Substitutions in a minibinder against a plasmid stabilization protein

The target was a plasmid stabilization protein from Candidatus Yanofskybacteria, or possibly one domain of it.

Target sequence: MNWSVIITEKAKKSLRRIPRSDYNIISNIIDKLKLNPFLSSVQKLKADTDTWRLRTGNYRIFLKLFPNEKVVFVLNVKRRTATTY

Starting binder: EEEEEEEEEELEEFRREFAQAMRVFRRAARRLEGSRRLSRRDRRRLRRLQRRMARLARRVREDGDSLSRSERREILEEAYEVLFELLMLRRRQ

The two are predicted to dock like this:
């Protein structure tokens, strides 16, 4: 029933570099992926590769889904570029 | 100033993460082995992935709680790499 969420070492490295409050928010979202990886904030990047992007605050979380195995890889977490005018 | 509690939590998390990777790997590998459509090249790849994962499992079994933080990270990194490669191989079938 539940999906296995695997956080790659690359993604963990990125997560260790962010502020604790942001980490807690992202961690809660990752826990929700265990129940349903198709959250409303998740958008498919490419139709034929099951590569997805999740947006939360100043971050983008890149996912790879393997539905037959019910596995989600968190491939990377990137900070969005700040916009200055 | 690091708490012994924090190290115990990290060790428990490592055990859970590695066990999870192993369960997913074994299930996917069994399904792939049952496929009669694997090429000779892909069958060799599967065997290499299985050997790599078995080697990691032996390290975890034999070294257990004596694995350092860096050794645990190294093991998980390789285990996830091996698992990812297996799942990608299966997808291409």

Every structure and binding outcome here was predicted by computation, and none was measured.

1. Introduced into the binder, Leu87→Asn gave a far weaker predicted affinity. Leu87, on the binder's third helix, had nestled against the target's Phe66, Glu69, Val71 and Phe73. With asparagine, the binder could not be placed reliably on the target, so there were no new contacts to interpret. A small polar amide was presumably a poor partner for this largely hydrophobic patch. The starting sequence remained the working design.

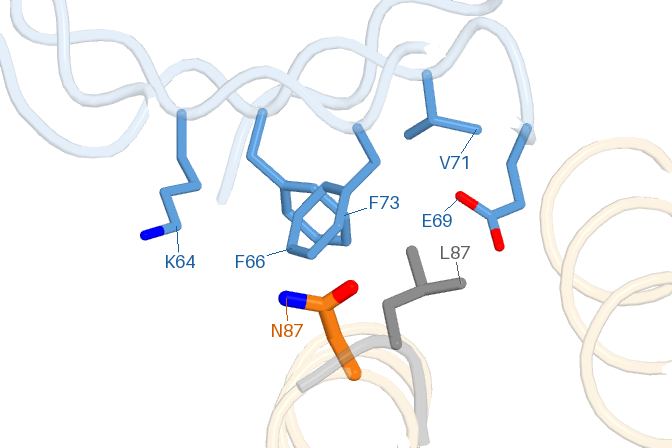
Leu87→Asn, laid onto the earlier pose, with the old side chain in gray, the new one in orange, and target residues including Phe66, Glu69, Val71 and Phe73 in blue. Each close-up shows one of several predicted models, with close polar atoms joined by dashes; only those that persist from model to model count as bonds in the text.

2. With Ala28→Glu/Phe84→Trp, the working design was roughly matched as a predicted binder. On the first helix, Glu28 pressed against the target's Glu69, which alanine had only grazed, but this brought like charges together. On the third, Trp84 kept target Lys64 and Phe73 and traded Phe66 for Leu75. The binder's Arg27 gained a hydrogen bond to the Glu69 backbone, while its Val24 left target Val71. Gains and losses may have cancelled, and neither substitution was kept.

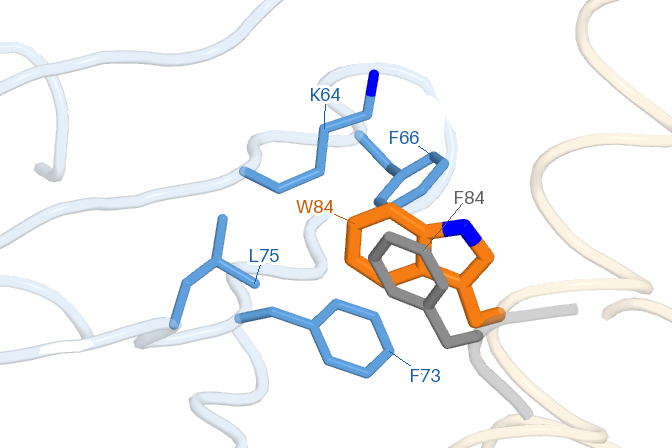
Phe84→Trp beside the target's Lys64, Phe66, Phe73 and Leu75.

3. For Arg91→Ile, predicted affinity was essentially unaltered. Near the binder's C-terminus, Arg91 had formed a salt bridge with target Asp50, hydrogen-bonded to the Leu65 backbone and leaned on Phe66, though close to the positive Lys64. Isoleucine retained only Phe66, and the binder's Gln20 gained a hydrogen bond to target Ser4. The arginine's polar contacts therefore seemed replaceable, but the working design stayed as it was.

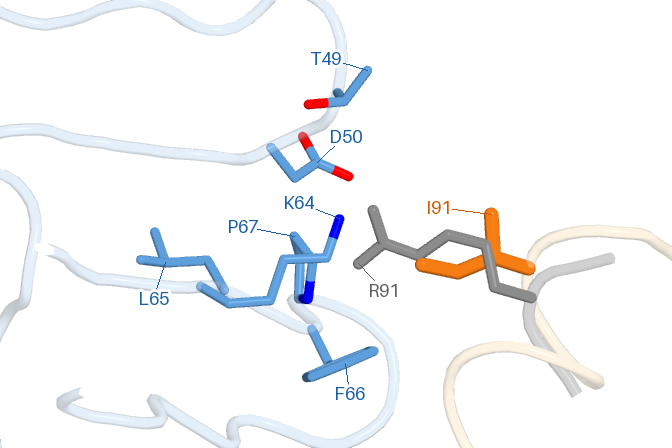
Arg91→Ile with target residues including Asp50, Lys64, Leu65 and Phe66.

4. Binding was modelled for Glu77→Ala/Phe84→Ile, and the pair helped. The binder's Glu77, on the third helix, had rested against target Glu9, whereas alanine hardly reached it. Ile84 kept target Phe73 but gave up Lys64 and Phe66, and the binder's Leu76 settled onto Glu9. Removing an acid from beside another acid may have helped, as may a more compact side chain at 84, but neither was tested alone. This candidate became the working design.

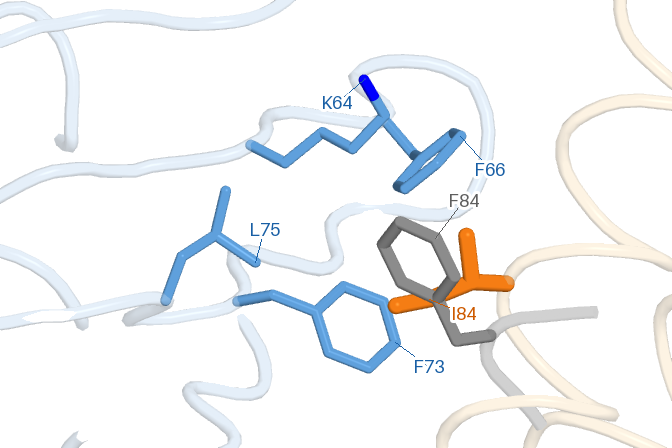
Phe84→Ile beside the target's Lys64, Phe66, Phe73 and Leu75.

5. Once in the binder, Arg73→Lys/Leu76→Val severely compromised the computed affinity. Arg73, on the third helix, had sat near the target's like-charged Arg16, while lysine merely brushed Glu9. The shorter Val76 lost leucine's hold on Glu9. A new salt bridge from the binder's Glu13 to target Lys12 did not compensate. Lost packing and valine's weaker taste for helices were plausible causes, though the two substitutions could not be separated. Both were dropped.

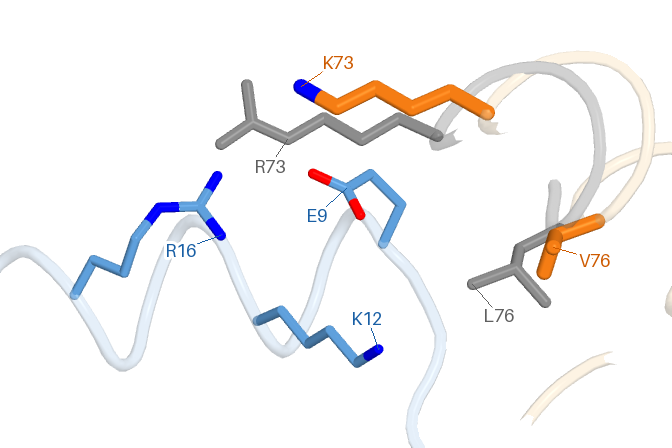
Arg73→Lys/Leu76→Val with the target's Glu9, Lys12 and Arg16.

6. Against Val24→Trp/Leu87→Trp, the working design remained by far the better predicted binder. Trp24 extended from target Val71 to Ser4 and Ile6, and Trp87 added Val71 to leucine's contacts with Phe66, Glu69 and Phe73. Other contacts shifted: the binder's Tyr80 and Ile84 gained aromatic partners, but Tyr80 left target Thr8 and binder Leu76 left target Glu9. The bulky rings may have disturbed the seating of the helices, even while touching more of the target.

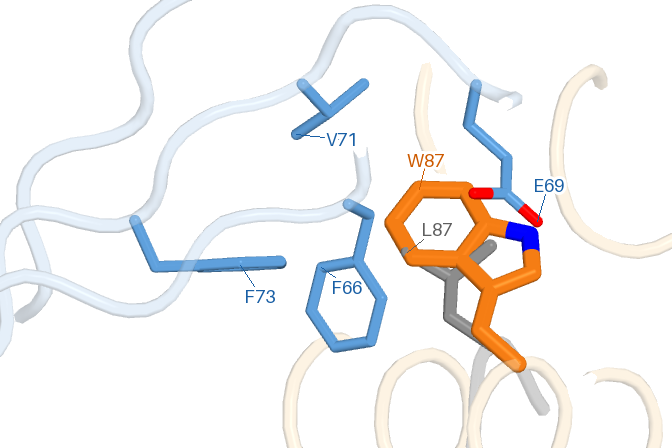
Leu87→Trp with the target's Phe66, Glu69, Val71 and Phe73.

7. The predicted affinity for Arg91→Trp was compromised. Tryptophan lay against target Asp50 and Pro67, giving up the Asp50 salt bridge, the Leu65 backbone hydrogen bond and the contact with Phe66. Isoleucine had shed the same polar contacts without penalty, so an awkward fit of the large ring seemed the likelier explanation. Arg91 stayed.

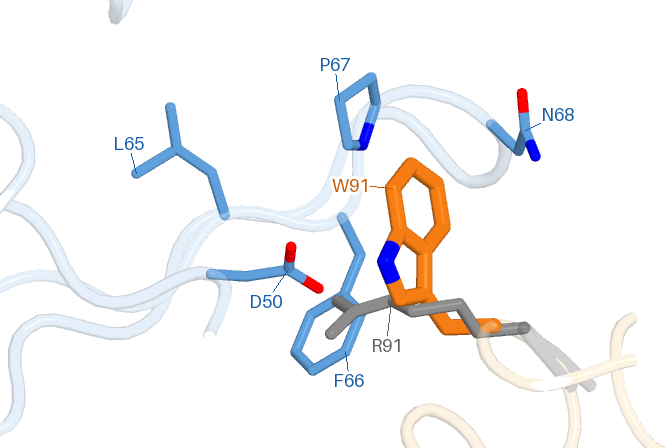
Arg91→Trp with target residues including Asp50, Phe66 and Pro67.

8. When Tyr80→His was evaluated, it improved predicted binding. Tyrosine, on the binder's third helix, had covered target Ile6 and Thr8, and histidine kept only Ile6. A smaller polar ring may have suited this edge of the target's strand, but the contacts alone did not explain the gain. His80 joined Ala77 and Ile84 in the working design.

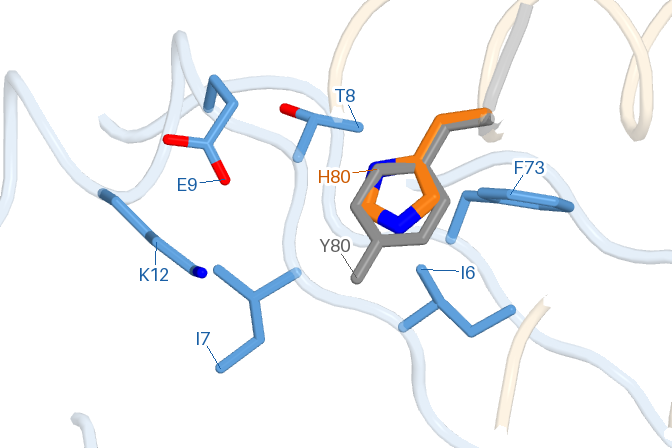
Tyr80→His with target residues including Ile6, Thr8 and Glu9.

9. Introducing Ala77→Gly/Leu87→Phe lowered the expected affinity. Glycine, like alanine, only skimmed target Glu9. Phenylalanine kept leucine's partners on the target, Phe66, Glu69 and Phe73, and added Val71, so no lost contact accounted for the decline. Glycine may have loosened the helix, or the rigid ring may have fitted less well than leucine. The candidate was set aside.

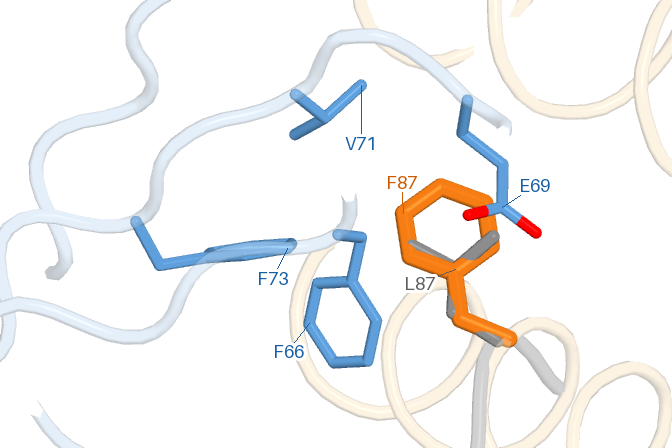
Leu87→Phe with the target's Phe66, Glu69, Val71 and Phe73.

10. With Ala28→Val/Arg73→Glu, the working design was outperformed in predicted binding. Reversing the charge at binder position 73 turned a like-charge encounter with target Arg16 into a salt bridge, although Glu73 now lay near target Glu9. Val28 packed against target Glu69, which also gained a backbone hydrogen bond from the binder's Arg27 and a salt bridge from its Arg31. Binder Val24 eased away from target Val71. Better charge matching, added packing or both could have been responsible, and both substitutions were carried forward.

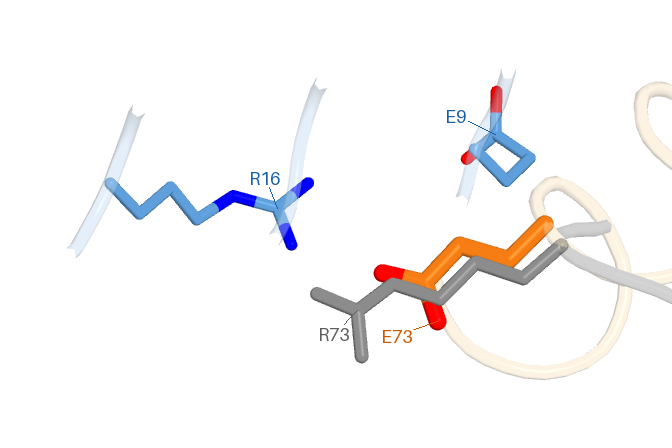
Arg73→Glu with the target's Glu9 and Arg16.

11. Placed in the binder, Leu87→Pro/Met88→Ala gave a much poorer modelled affinity. Leu87 had spanned the target's hydrophobic patch and Met88 had rested on its Phe66, but neither replacement held a stable contact. The binder's Arg90 also lost its packing and salt bridge with target Glu69. Stripping away these hydrophobic side chains was probably costly, and proline may have distorted the helix as well. Neither was kept.

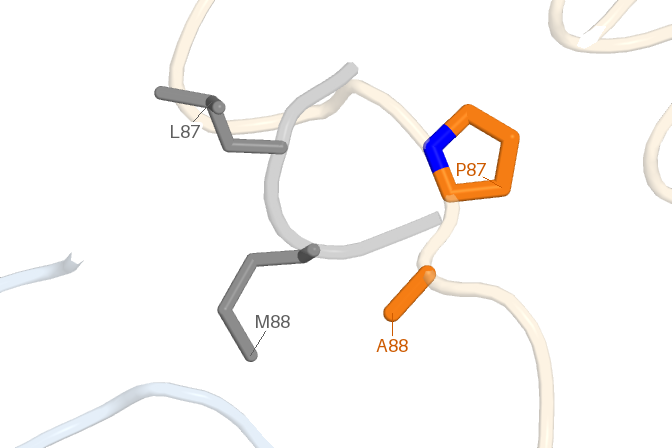
Leu87→Pro/Met88→Ala, with the old binder laid onto the new pose and no target residue near enough to be drawn.

12. Compared with Arg31→Tyr/Arg91→Leu, the working design was predicted to be the better binder, and it was retained. The binder's Arg31 had paired with target Glu69, and its Arg91 had paired with Asp50 while touching Phe66. Neither new side chain engaged the target steadily, and binder Arg90 stopped packing against Glu69. Lost salt bridges were one possible cause, and a poor fit of the incoming residues was another.

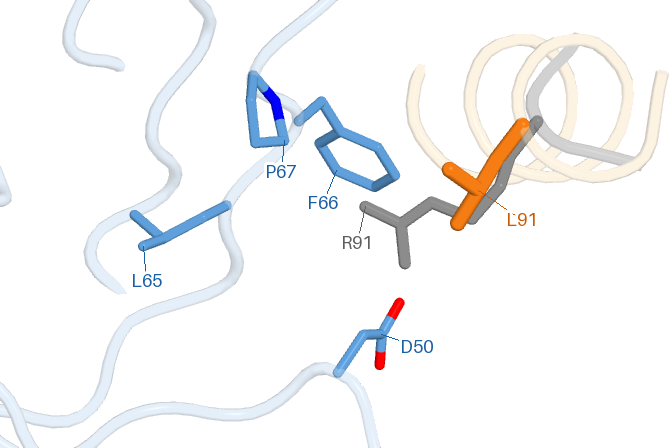
Arg91→Leu with the target's Asp50, Leu65, Phe66 and Pro67.

13. For Arg31→Ala/Arg91→Asn, computed affinity was about the same. Ala31 made no lasting contact, and Asn91 only brushed target Phe66, Asn68 and Glu69. The same salt bridges had vanished as in the previous candidate, this time without evident cost. That pointed to the tyrosine or leucine as the source of the earlier decline, more than to the missing arginines. The working design was unchanged.

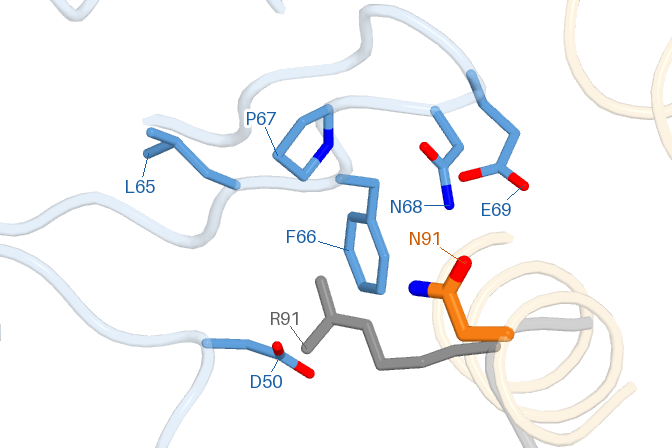
Arg91→Asn with target residues including Asp50, Phe66, Asn68 and Glu69.

14. Binding was computed for Val24→Gln/His80→Tyr, and the pair hurt it badly. Locally, little changed: Gln24 grazed target Ser4 and Val71 as valine had, and Tyr80 sat on target Ile6 as histidine had. The binder's first helix, however, lost the hydrogen bond from Gln20 to the backbone of target Val5, along with the contacts of Val28 and Arg31 with target Glu69. The result agreed with the earlier preference for histidine, though glutamine may have contributed. The candidate was discarded.

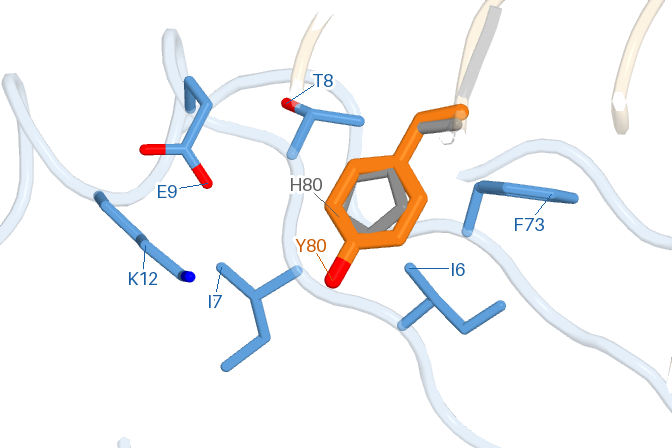
His80→Tyr with target residues including Ile6, Thr8 and Glu9.

15. Built into the binder, Met88→Leu/Arg90→Glu reduced predicted affinity. Leu88 preserved methionine's contact with target Phe66, but Glu90 replaced a salt bridge to target Glu69 with a pairing of negative charges. The binder's Leu87 also slipped off target Val71. Repulsion was the most natural explanation, although a cost from Leu88 could not be excluded. Neither substitution was adopted.

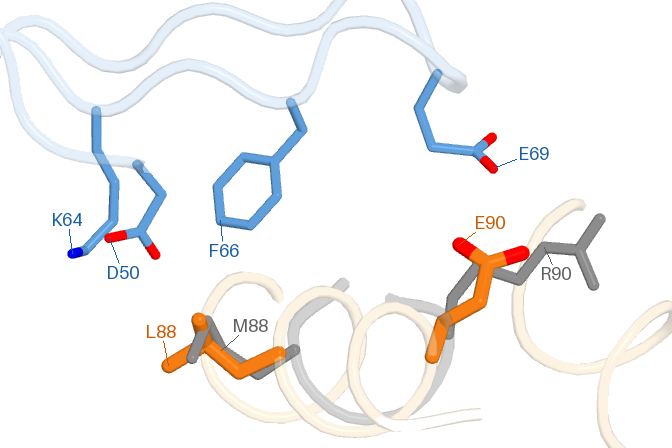
Met88→Leu/Arg90→Glu with the target's Asp50, Lys64, Phe66 and Glu69.

16. Set against Leu76→Phe/Met88→Phe, the working design was expected to bind far better, and it stood. Phe76 still touched target Glu9, and Phe88 added Lys64 to the contact with target Phe66. The binder's Arg27 gained a salt bridge to target Glu69, but its Glu73 now pressed against the acidic Glu9, and its Arg91 no longer packed against target Asp50. The contacts gave no clear reason for so large a drop, though crowding by the rings was possible.

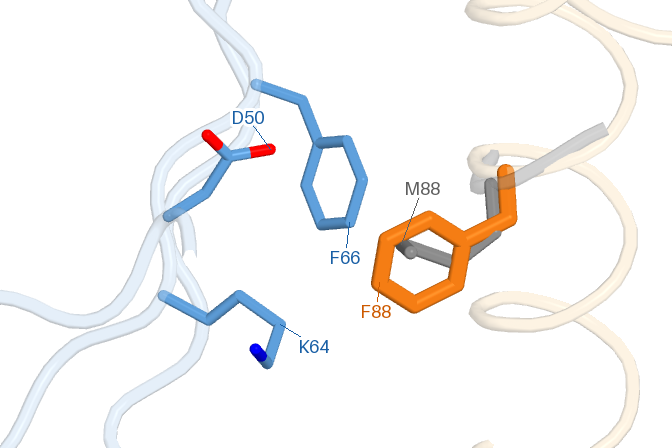
Met88→Phe with the target's Asp50, Lys64 and Phe66.

The best design overall was candidate 10, which carried Ala28→Val/Arg73→Glu/Glu77→Ala/Tyr80→His/Phe84→Ile. It was predicted to bind far better than the starting design, and its interface was modelled with confidence.

Final binder: EEEEEEEEEELEEFRREFAQAMRVFRRVARRLEGSRRLSRRDRRRLRRLQRRMARLARRVREDGDSLSRSEREEILAEAHEVLIELLMLRRRQ

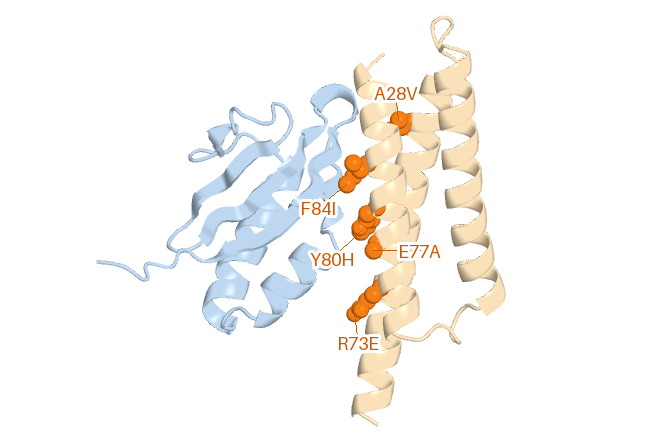
The whole final complex, with the target in pale blue, the binder in pale orange and the side chains that differ from the start as orange spheres.

What, then, did this target want? The predictions favored moderately sized, nonaromatic hydrophobic side chains over its Phe66, Val71 and Phe73, supplied by the binder's Leu83, Ile84, Leu87 and Met88, with Leu87 spanning the patch. They preferred histidine to tyrosine at binder position 80, against target Ile6, the only gain traced to a single substitution.

Around that core, the favored design placed Leu76 and a small, neutral Ala77 by target Glu9, and the acids Glu17 and Glu73 opposite target Lys12 and Arg16. It surrounded target Glu69 with Val28 and the basic Arg27, Arg31 and Arg90. Not every salt bridge seemed necessary, since those from binder positions 31 and 91 could be lost at little predicted cost.

The clearest things to avoid in the binder were asparagine at 87 and tryptophan at 91, each tested alone. Paired substitutions also argued, less directly, against proline or aromatic rings at 87, an acid at 90, and the replacements tried for Val24, Leu76 and Met88. Overall, the predictions favored a compact fit and compatible charges over bulky side chains that simply touched more of the target.